# Antibody recognition of a mycobacterial monooxygenase

Target, antibiotic biosynthesis monooxygenase from Mycobacterium: MTVTVTLELRFKPEEVAAGRELMGRTLEVTRAFEGNVRTYTLVDADDEAHWLIYEIWESVEADDAYRAFRAGEGKVTQLPPLLAAPPVKTRYVDSDI

Starting antibody Fv: VH: QVQLQQSDAELVKPGASVKISCKASGYTLIYHLMHWVKQKPEQGLEWIGYILAAKGKAKYNEKFKGKATLTADKSSSTAYMQLNSLTSEDSAVYFCKMEDTEYWGQGTTLTVSS VL: DIVMTQSQKFMSTSLGNRVSVTCKASQNVYKALAWFQQKPGQSPKTLIYSASYRYSGVPDRFTGSGSGTDFTLTINNVQSEDLAEYFCQQDLNLPITFGGGTKLEIK

Backbone model:
């Protein structure tokens, strides 16, 4: 059963350009990771520093494996310094409505 | 623990090709961006490109398009850089480097001599 | 391409001193700047990422500062093992580009 994950990013305003370049390379890996169905990069129309990464994974297990990778060997050490606040991750399942 | 082990030094003639390897040990290579860098004495460092082994997708510095070809073998956790049509200007030390880490390969010295 | 300039090619100092290695970018790179050390005959080792953050295991006598176009690597209390060449690197835009290096000699 697929799951949807959102990752809310709030960049420091002065770091948006660096964040854009870093996320471009980071998300190449995300889209290639086993079980990633699709990943959209969304930018708040009123705030270029406010992003939402919208991810669809084949299963909870696929998402869990990806998060374990990013917590370990795949850690994006360059990302936290660019952020004004910690990322907010939320996982959703489909509704019957 | 990640270790990047590169192939041995090469001495080649002008016009030949060479393929330099970089083997990653530890976790998986396929989900990391592997960069390649050229270092010449007194000229510093030049970025050649990177490869994502999971997709076989590479990006290149425009200066090295046609000179360098980046590939990877998922099963052996090895990235490769092939250099074509070698000239004396290609004599350098070449490094692999894993994106967003402190890990560099030990370097591979290429000498192109006539 | 973004040109990275290290105006001092050579620097000489004594044990215990403080030295500063500078790096200038041809355009704003924000904080997308790394510093790495290369000891004679060895591969590089990255010390600083994002202008001012040390990788694990890097002594706290190494500090990075700056943003935009002007960056500094400061080495406090210089030790004999700090004999090396120091390079800056920007990764804001492809192609990634490097400074020309600053060789530190210790008397």
């Amino acid at each position: 059963m697929t799951v949807t994950v959102t990752l809310e990013l709030r960049f420091k305003p002065e770091e948006v350009a660096a964040g854009r370049e870093l996320m471009g390379r980071t998300l190449e890996v995300t889209r290639a990771f086993e079980g990633n169905v699709r990943t959209y990069t969304l930018v708040d129309a009123d705030d270029e520093a406010h992003w939402l990464i919208y991810e669809i994974w084949e299963s909870v297990e696929a998402d869990d494996a990806y998060r374990a990778f990013r917590a370990g060997e795949g850690k994006v050490t360059q990302l936290p310094p660019l952020l004004a606040a910690p990322p907010v991750k939320t996982r959703y399942v489909d509704s019957d409505i | 623990q990640v270790q990047l082990q590169q192939s041995d030094a090469e001495l080649v003639k002008p016009g030949a090709s060479v393929k330099i390897s970089c083997k990653a040990s530890g976790y998986t290579l396929i989900y990391h961006l592997m960069h390649w860098v050229k270092q010449k004495p007194e000229q510093g460092l030049e970025w050649i490109g990177y490869i994502l082994a999971a997709k076989g997708k590479a990006k290149y510095n425009e200066k090295f398009k046609g000179k360098a070809t980046l590939t990877a073998d998922k099963s052996s956790s090895t990235a490769y850089m092939q250099l074509n049509s070698l000239t004396s200007e290609d004599s350098a030390v070449y490094f692999c480097k894993m994106e967003d880490t402190e890990y560099w390969g030990q370097g591979t010295t290429l000498t192109v001599s006539s | 391409d973004i040109v990275m300039t290290q105006s001092q090619k050579f620097m000489s100092t004594s044990l215990g001193n403080r030295v500063s290695v500078t790096c200038k970018a041809s355009q704003n790179v924000y904080k997308a700047l790394a510093w790495f050390q290369q000891k004679p005959g060895q591969s590089p080792k990255t010390l600083i990422y994002s202008a001012s953050y040390r990788y694990s295991g890097v002594p706290d006598r190494f500090t990075g500062s700056g943003s935009g176009t002007d960056f500094t690597l400061t080495i406090n209390n210089v030790q004999s093992e700090d004999l090396a060449e120091y390079f800056c690197q920007q990764d804001l835009n492809l192609p990634i580009t490097f400074g020309g290096g600053t060789k530190l000699e210790i008397k």

The heavy chain covered the target's helical stretch from R25 to A32, along with F69 and the loop from E73 to Q78. The light chain lay against E14 to R25, T77, Q78 and P81. Residues are numbered sequentially along each chain.

All structures and binding effects here were computed, and would need experiments to confirm them. Each trial was compared with the parent, the best design up to that point.

## Light-chain L92F

Light-chain L92 rested on the target's A18 and E21. With phenylalanine, predicted affinity rose, and the mutation was kept. The ring also reached target A17, while light-chain Y30 gained A18. A broader side chain probably covered this alanine-rich surface better.

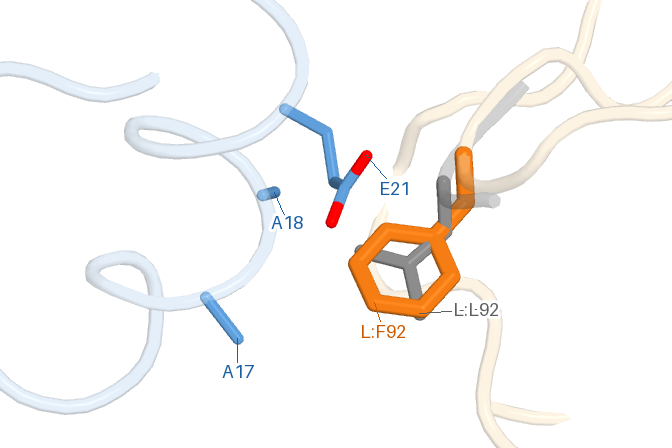
Light-chain L92F beside target A17, A18 and E21, with the old side chain gray, the new one orange and target residues blue. In every panel, a dashed line is a polar contact in that particular model; the discussion ignores those that don't recur across predictions.

## Heavy-chain G26L + Y27A + D100Y

G26 grazed target E73, Y27 leaned on it, and D100 touched V76 and hydrogen-bonded to T77. The variant came out far behind in the prediction and was dropped. L26 met E73 and Y100 reached target L22 and T26, but A27 lost contact. Hydrogen bonds to T77 and E73 disappeared, perhaps outweighing the new packing.

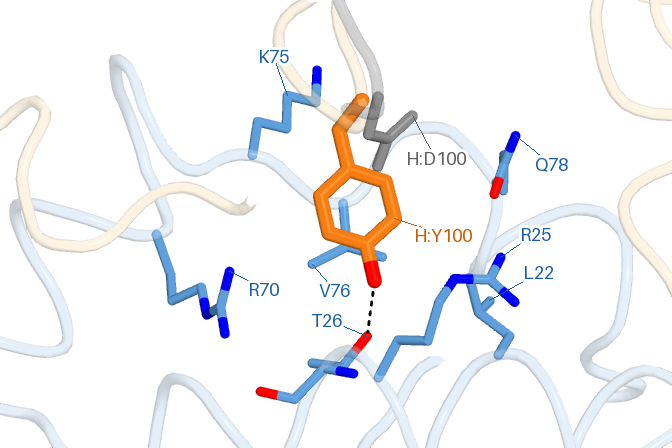
Heavy-chain D100Y among target L22, T26, V76 and Q78.

## Heavy-chain G26H + light-chain S50I + F92W

Heavy-chain G26 skimmed target E73, light-chain S50 touched P81, and light-chain F92 covered A17, A18 and E21. Predicted affinity fell sharply, so the parent stayed. No reliable binding arrangement emerged, leaving it unclear which enlargement was responsible.

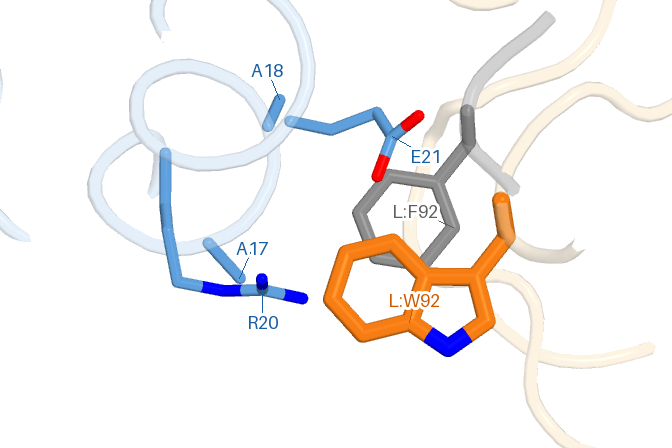
Light-chain F92W near target A17, A18 and E21.

## Heavy-chain T28F

T28 hydrogen-bonded to target E73 through both backbone and side chain. This mutation alone lowered predicted affinity steeply and was discarded. Phenylalanine scarcely reached E73, suggesting that a bulky, nonpolar ring suited the space beside this carboxylate poorly.

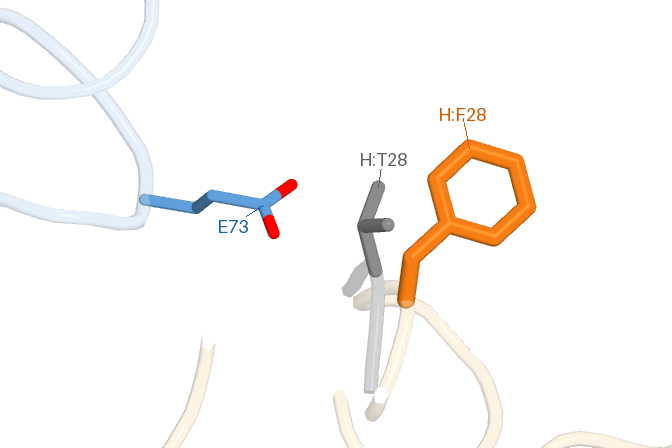
Heavy-chain T28F beside target E73.

## Heavy-chain K57T + light-chain N93L

Heavy-chain K57 had no stable contact, and light-chain N93 only brushed target E21. The pair came out ahead in the prediction and became the parent. L93 settled against E21, T57 remained off the target, and light-chain Y30 lost E14. Leucine may have exploited the glutamate's nonpolar stem, though neither mutation was tested alone.

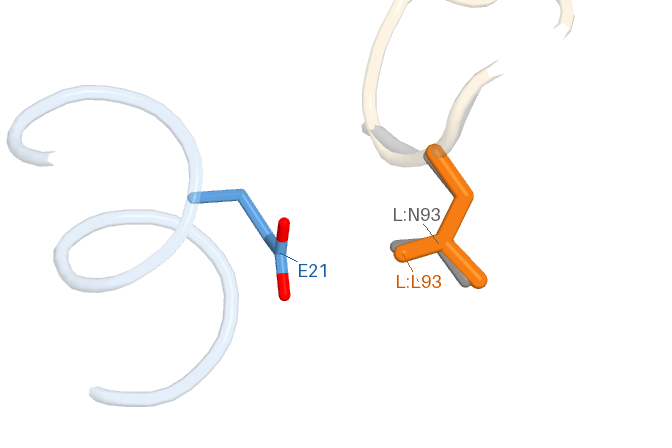
Light-chain N93L beside target E21.

## Heavy-chain Y31M + H32V + light-chain S50F

Heavy-chain Y31 lay against target F33 and F69 and hydrogen-bonded to the E34 backbone. Heavy-chain H32 touched F69 and bonded to E73, while light-chain S50 met P81. Predicted affinity fell heavily, and the mutations were dropped. The complex could not be modelled with confidence. Removing both rings beside F69, with their polar groups, was a plausible cause.

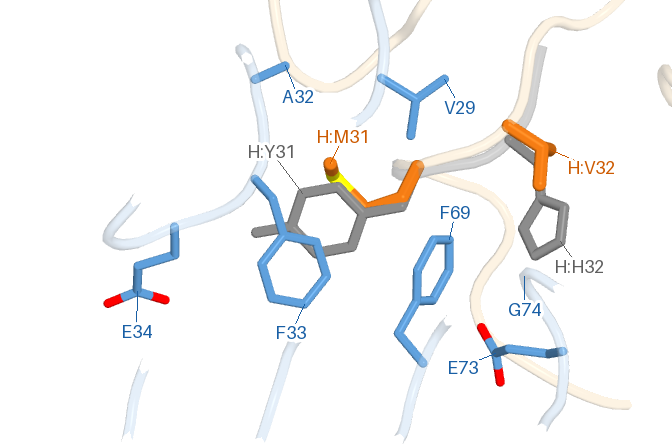
Heavy-chain Y31M and H32V near target F33, E34, F69 and E73.

## Heavy-chain H32V + L52F + E99T

H32 contacted target F69 and E73, L52 sat on E28 and V29, and E99 formed a salt bridge with R25. This combination finished far behind the parent in the prediction and was set aside. Again the placement was uncertain. Threonine could not replace the charge facing R25, but its share of the loss was unknown.

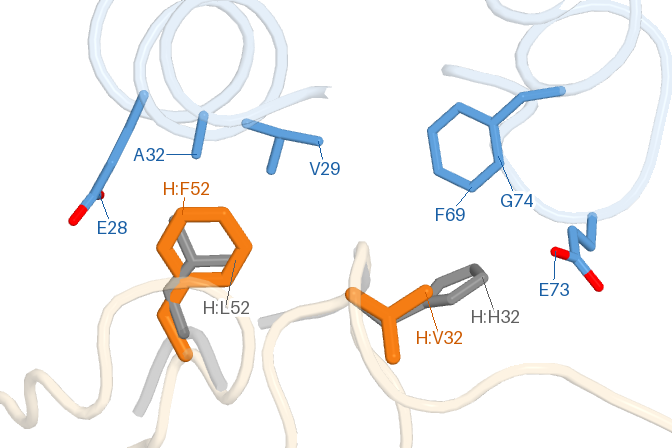
Heavy-chain L52F and H32V near target E28, V29, F69 and E73.

## Heavy-chain L52V

L52 spanned target E28 and V29. Valine brought a large fall in predicted affinity, so leucine stayed. V52 held E28 but missed V29, probably for lack of reach. Despite new packing nearby, heavy-chain Y31 lost its bond to target E34 and light-chain K31 its salt bridge to E15.

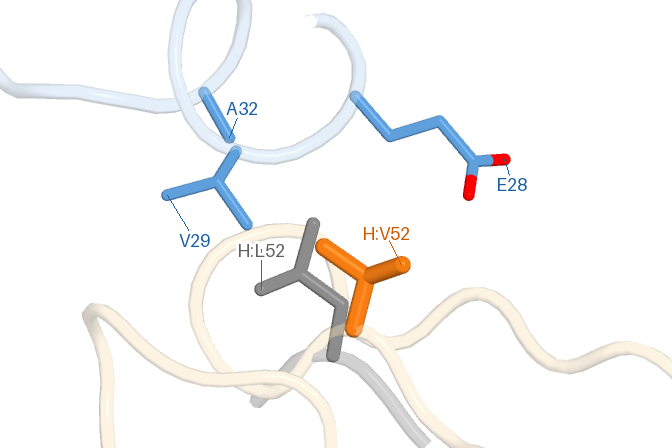
Heavy-chain L52V beside target E28, V29 and A32.

## Light-chain Y30N + S50F

Y30 covered target A17 and A18, and S50 touched P81. Predicted affinity dropped markedly, and neither mutation was kept. N30 bonded to the target's E14 backbone and F50 met P81 and L82, but light-chain K31 and D91 lost their bonds to E15 and R25. Uncovering the alanines may have added to the cost.

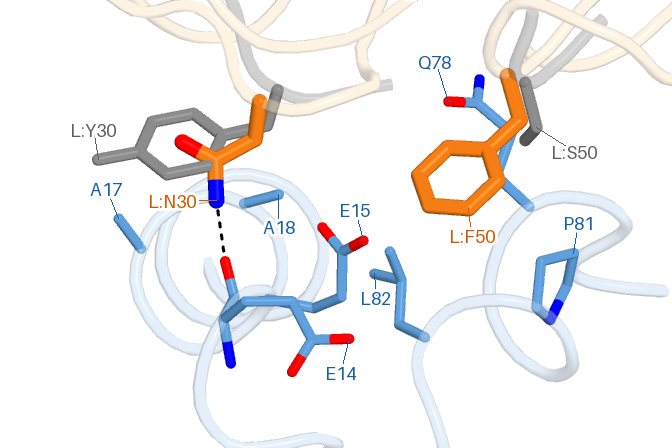
Light-chain Y30N and S50F near target E14, A17, A18, P81 and L82.

## Heavy-chain I30T + light-chain K31S + A32L

Heavy-chain I30 and light-chain A32 made no lasting contact. Light-chain K31 paired with target E15 but lay near the like-charged K12. Predicted affinity rose, and all three mutations were carried forward. S31 hydrogen-bonded to E15, L32 bridged A18 and L82, and T30 stayed clear of the target. Reduced repulsion and added hydrophobic packing could both have helped.

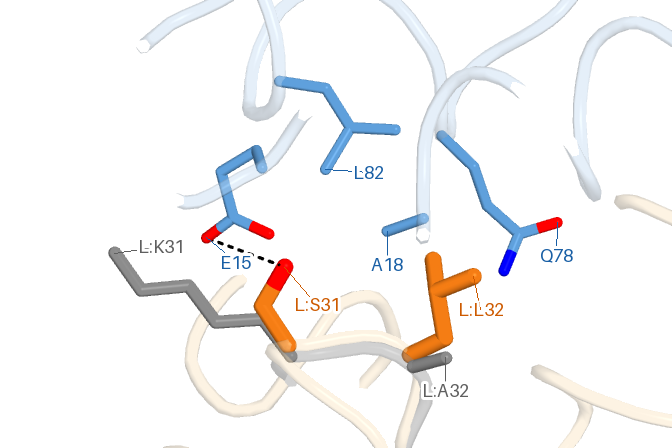
Light-chain K31S and A32L near target E15, A18 and L82.

## Light-chain Y53W

Y53 lay against target P81. Predicted affinity was essentially unchanged, and the parent was retained. Tryptophan also met P81, while heavy-chain D100 gained a bond to the target's Q78 backbone. Either aromatic ring apparently suited the proline.

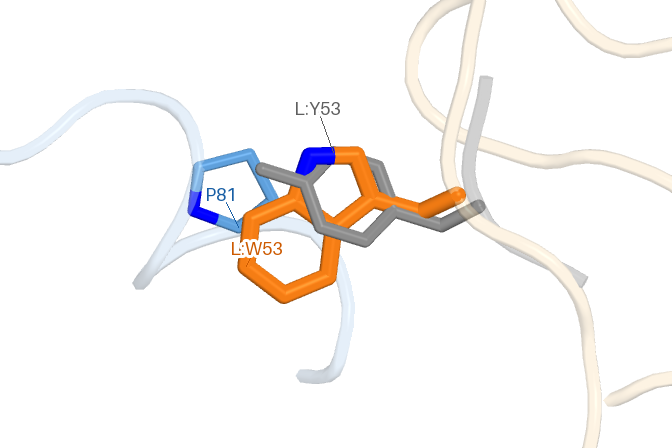
Light-chain Y53W beside target P81.

## Heavy-chain Y27K + light-chain Y53V

Heavy-chain Y27 rested on target E73, and light-chain Y53 on P81. The pair came out behind in the prediction and was dropped. K27 touched E73 and bonded to its backbone, but heavy-chain T28 lost its own backbone bond to that residue. V53 no longer reached P81, a possible source of the decline.

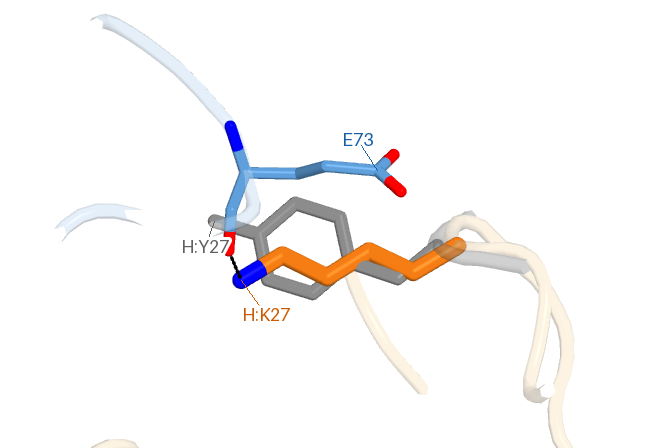
Heavy-chain Y27K beside target E73.

## Heavy-chain T28R + K55W + K59F

T28 bonded to target E73, K55 touched A32, and K59 by now only grazed E28. Predicted affinity fell sharply, leaving the parent in place. The antibody shifted, and none of the new side chains held a contact. Heavy-chain H32, Y50 and L52 also lost interactions, suggesting that the added bulk disturbed the wider fit.

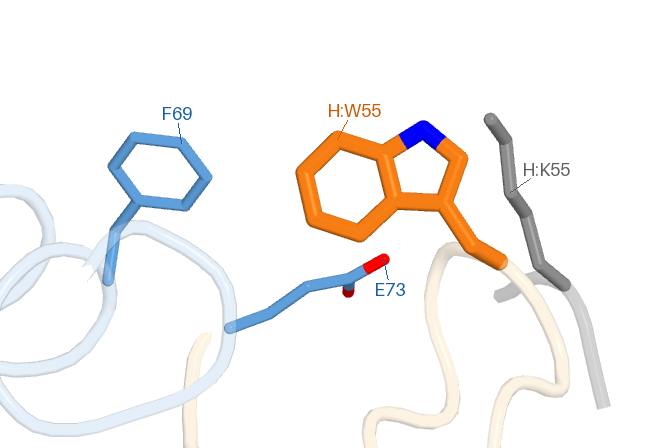
Heavy-chain K55W with target F69 and E73, the old binder overlaid on the new pose.

## Heavy-chain Y50H + L52H

Y50 packed against and hydrogen-bonded to target E28, while L52 covered E28 and V29. The histidines came out far behind in the prediction and were discarded. H52 kept both contacts, but H50 had none, probably being too short. Heavy-chain K59 gained a salt bridge to E28, while heavy-chain H32 and L33 lost E73 and V29, respectively.

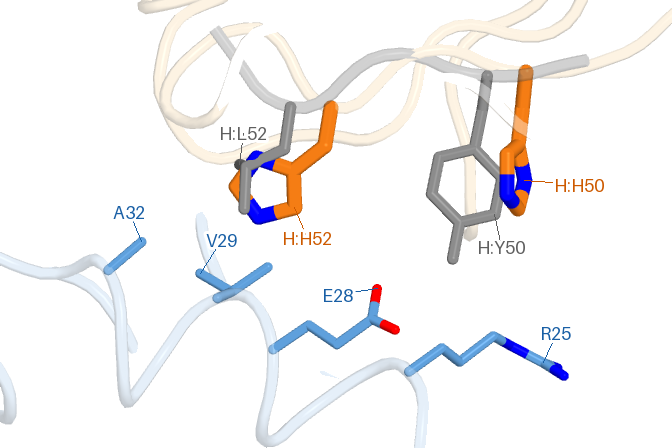
Heavy-chain Y50H and L52H near target R25, E28 and V29.

## Heavy-chain K55H + light-chain L32K + Y55R

Heavy-chain K55 touched target A32, light-chain L32 bridged A18 and L82, and light-chain Y55 brushed T77. Predicted affinity fell, and the parent stood. H55 kept its contact, and K32 and R55 bonded to target Q78 and T77, respectively. However, K32 lost L82 and brought positive charge near R25, a likely penalty.

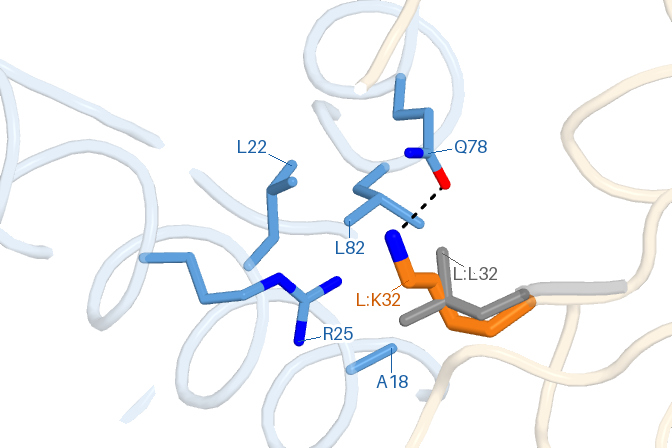
Light-chain L32K among target A18, R25, Q78 and L82.

## Heavy-chain T28S + T101I

T28 bonded to target E73, whereas T101 had no regular contact. The pair finished about level in the prediction and was not adopted. Both new residues only skimmed E73, and heavy-chain D100 lost its contacts with V76 and T77. The contacts did not explain why these losses cost so little, although small size may matter more than hydrogen bonding at position 28.

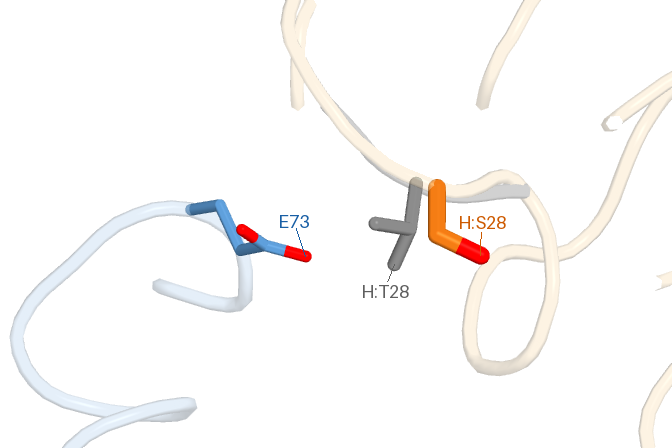
Heavy-chain T28S beside target E73.

## The resulting design

The best design combined heavy-chain I30T + K57T with light-chain K31S + A32L + L92F + N93L. It came out far ahead of the start in the prediction, with a confidently modelled interface.

Final sequence: VH: QVQLQQSDAELVKPGASVKISCKASGYTLTYHLMHWVKQKPEQGLEWIGYILAAKGTAKYNEKFKGKATLTADKSSSTAYMQLNSLTSEDSAVYFCKMEDTEYWGQGTTLTVSS VL: DIVMTQSQKFMSTSLGNRVSVTCKASQNVYSLLAWFQQKPGQSPKTLIYSASYRYSGVPDRFTGSGSGTDFTLTINNVQSEDLAEYFCQQDFLLPITFGGGTKLEIK

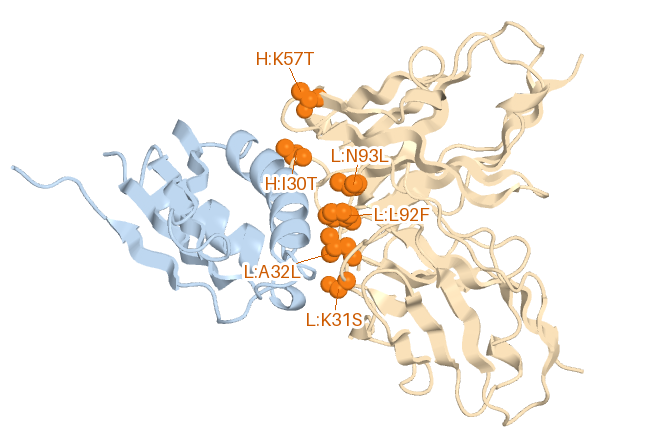
The final complex, with the target pale blue, the antibody pale orange and side chains changed from the start as orange spheres.

## What the target wants

The predictions favored nonpolar light-chain coverage of the target's A17, A18, E21 and L82, supplied by Y30, L32, F92 and L93. Of these, only F92 was tested alone. They also favored a neutral, polar light-chain residue 31 facing E15, and accepted tyrosine or tryptophan at light-chain 53 against P81.

On the heavy chain, the predictions favored keeping a small residue at 28 beside target E73, the Y31 and H32 rings against F69, Y50 at E28, and leucine at 52 reaching V29. Acidic E99 and D100 faced R25 and T77, though their individual importance remained untested.

The clearest things to avoid were a bulky ring at heavy-chain 28 and shortening heavy-chain L52. Combined mutations also argued, less firmly, against enlarging light-chain S50 or placing positive charge near target R25.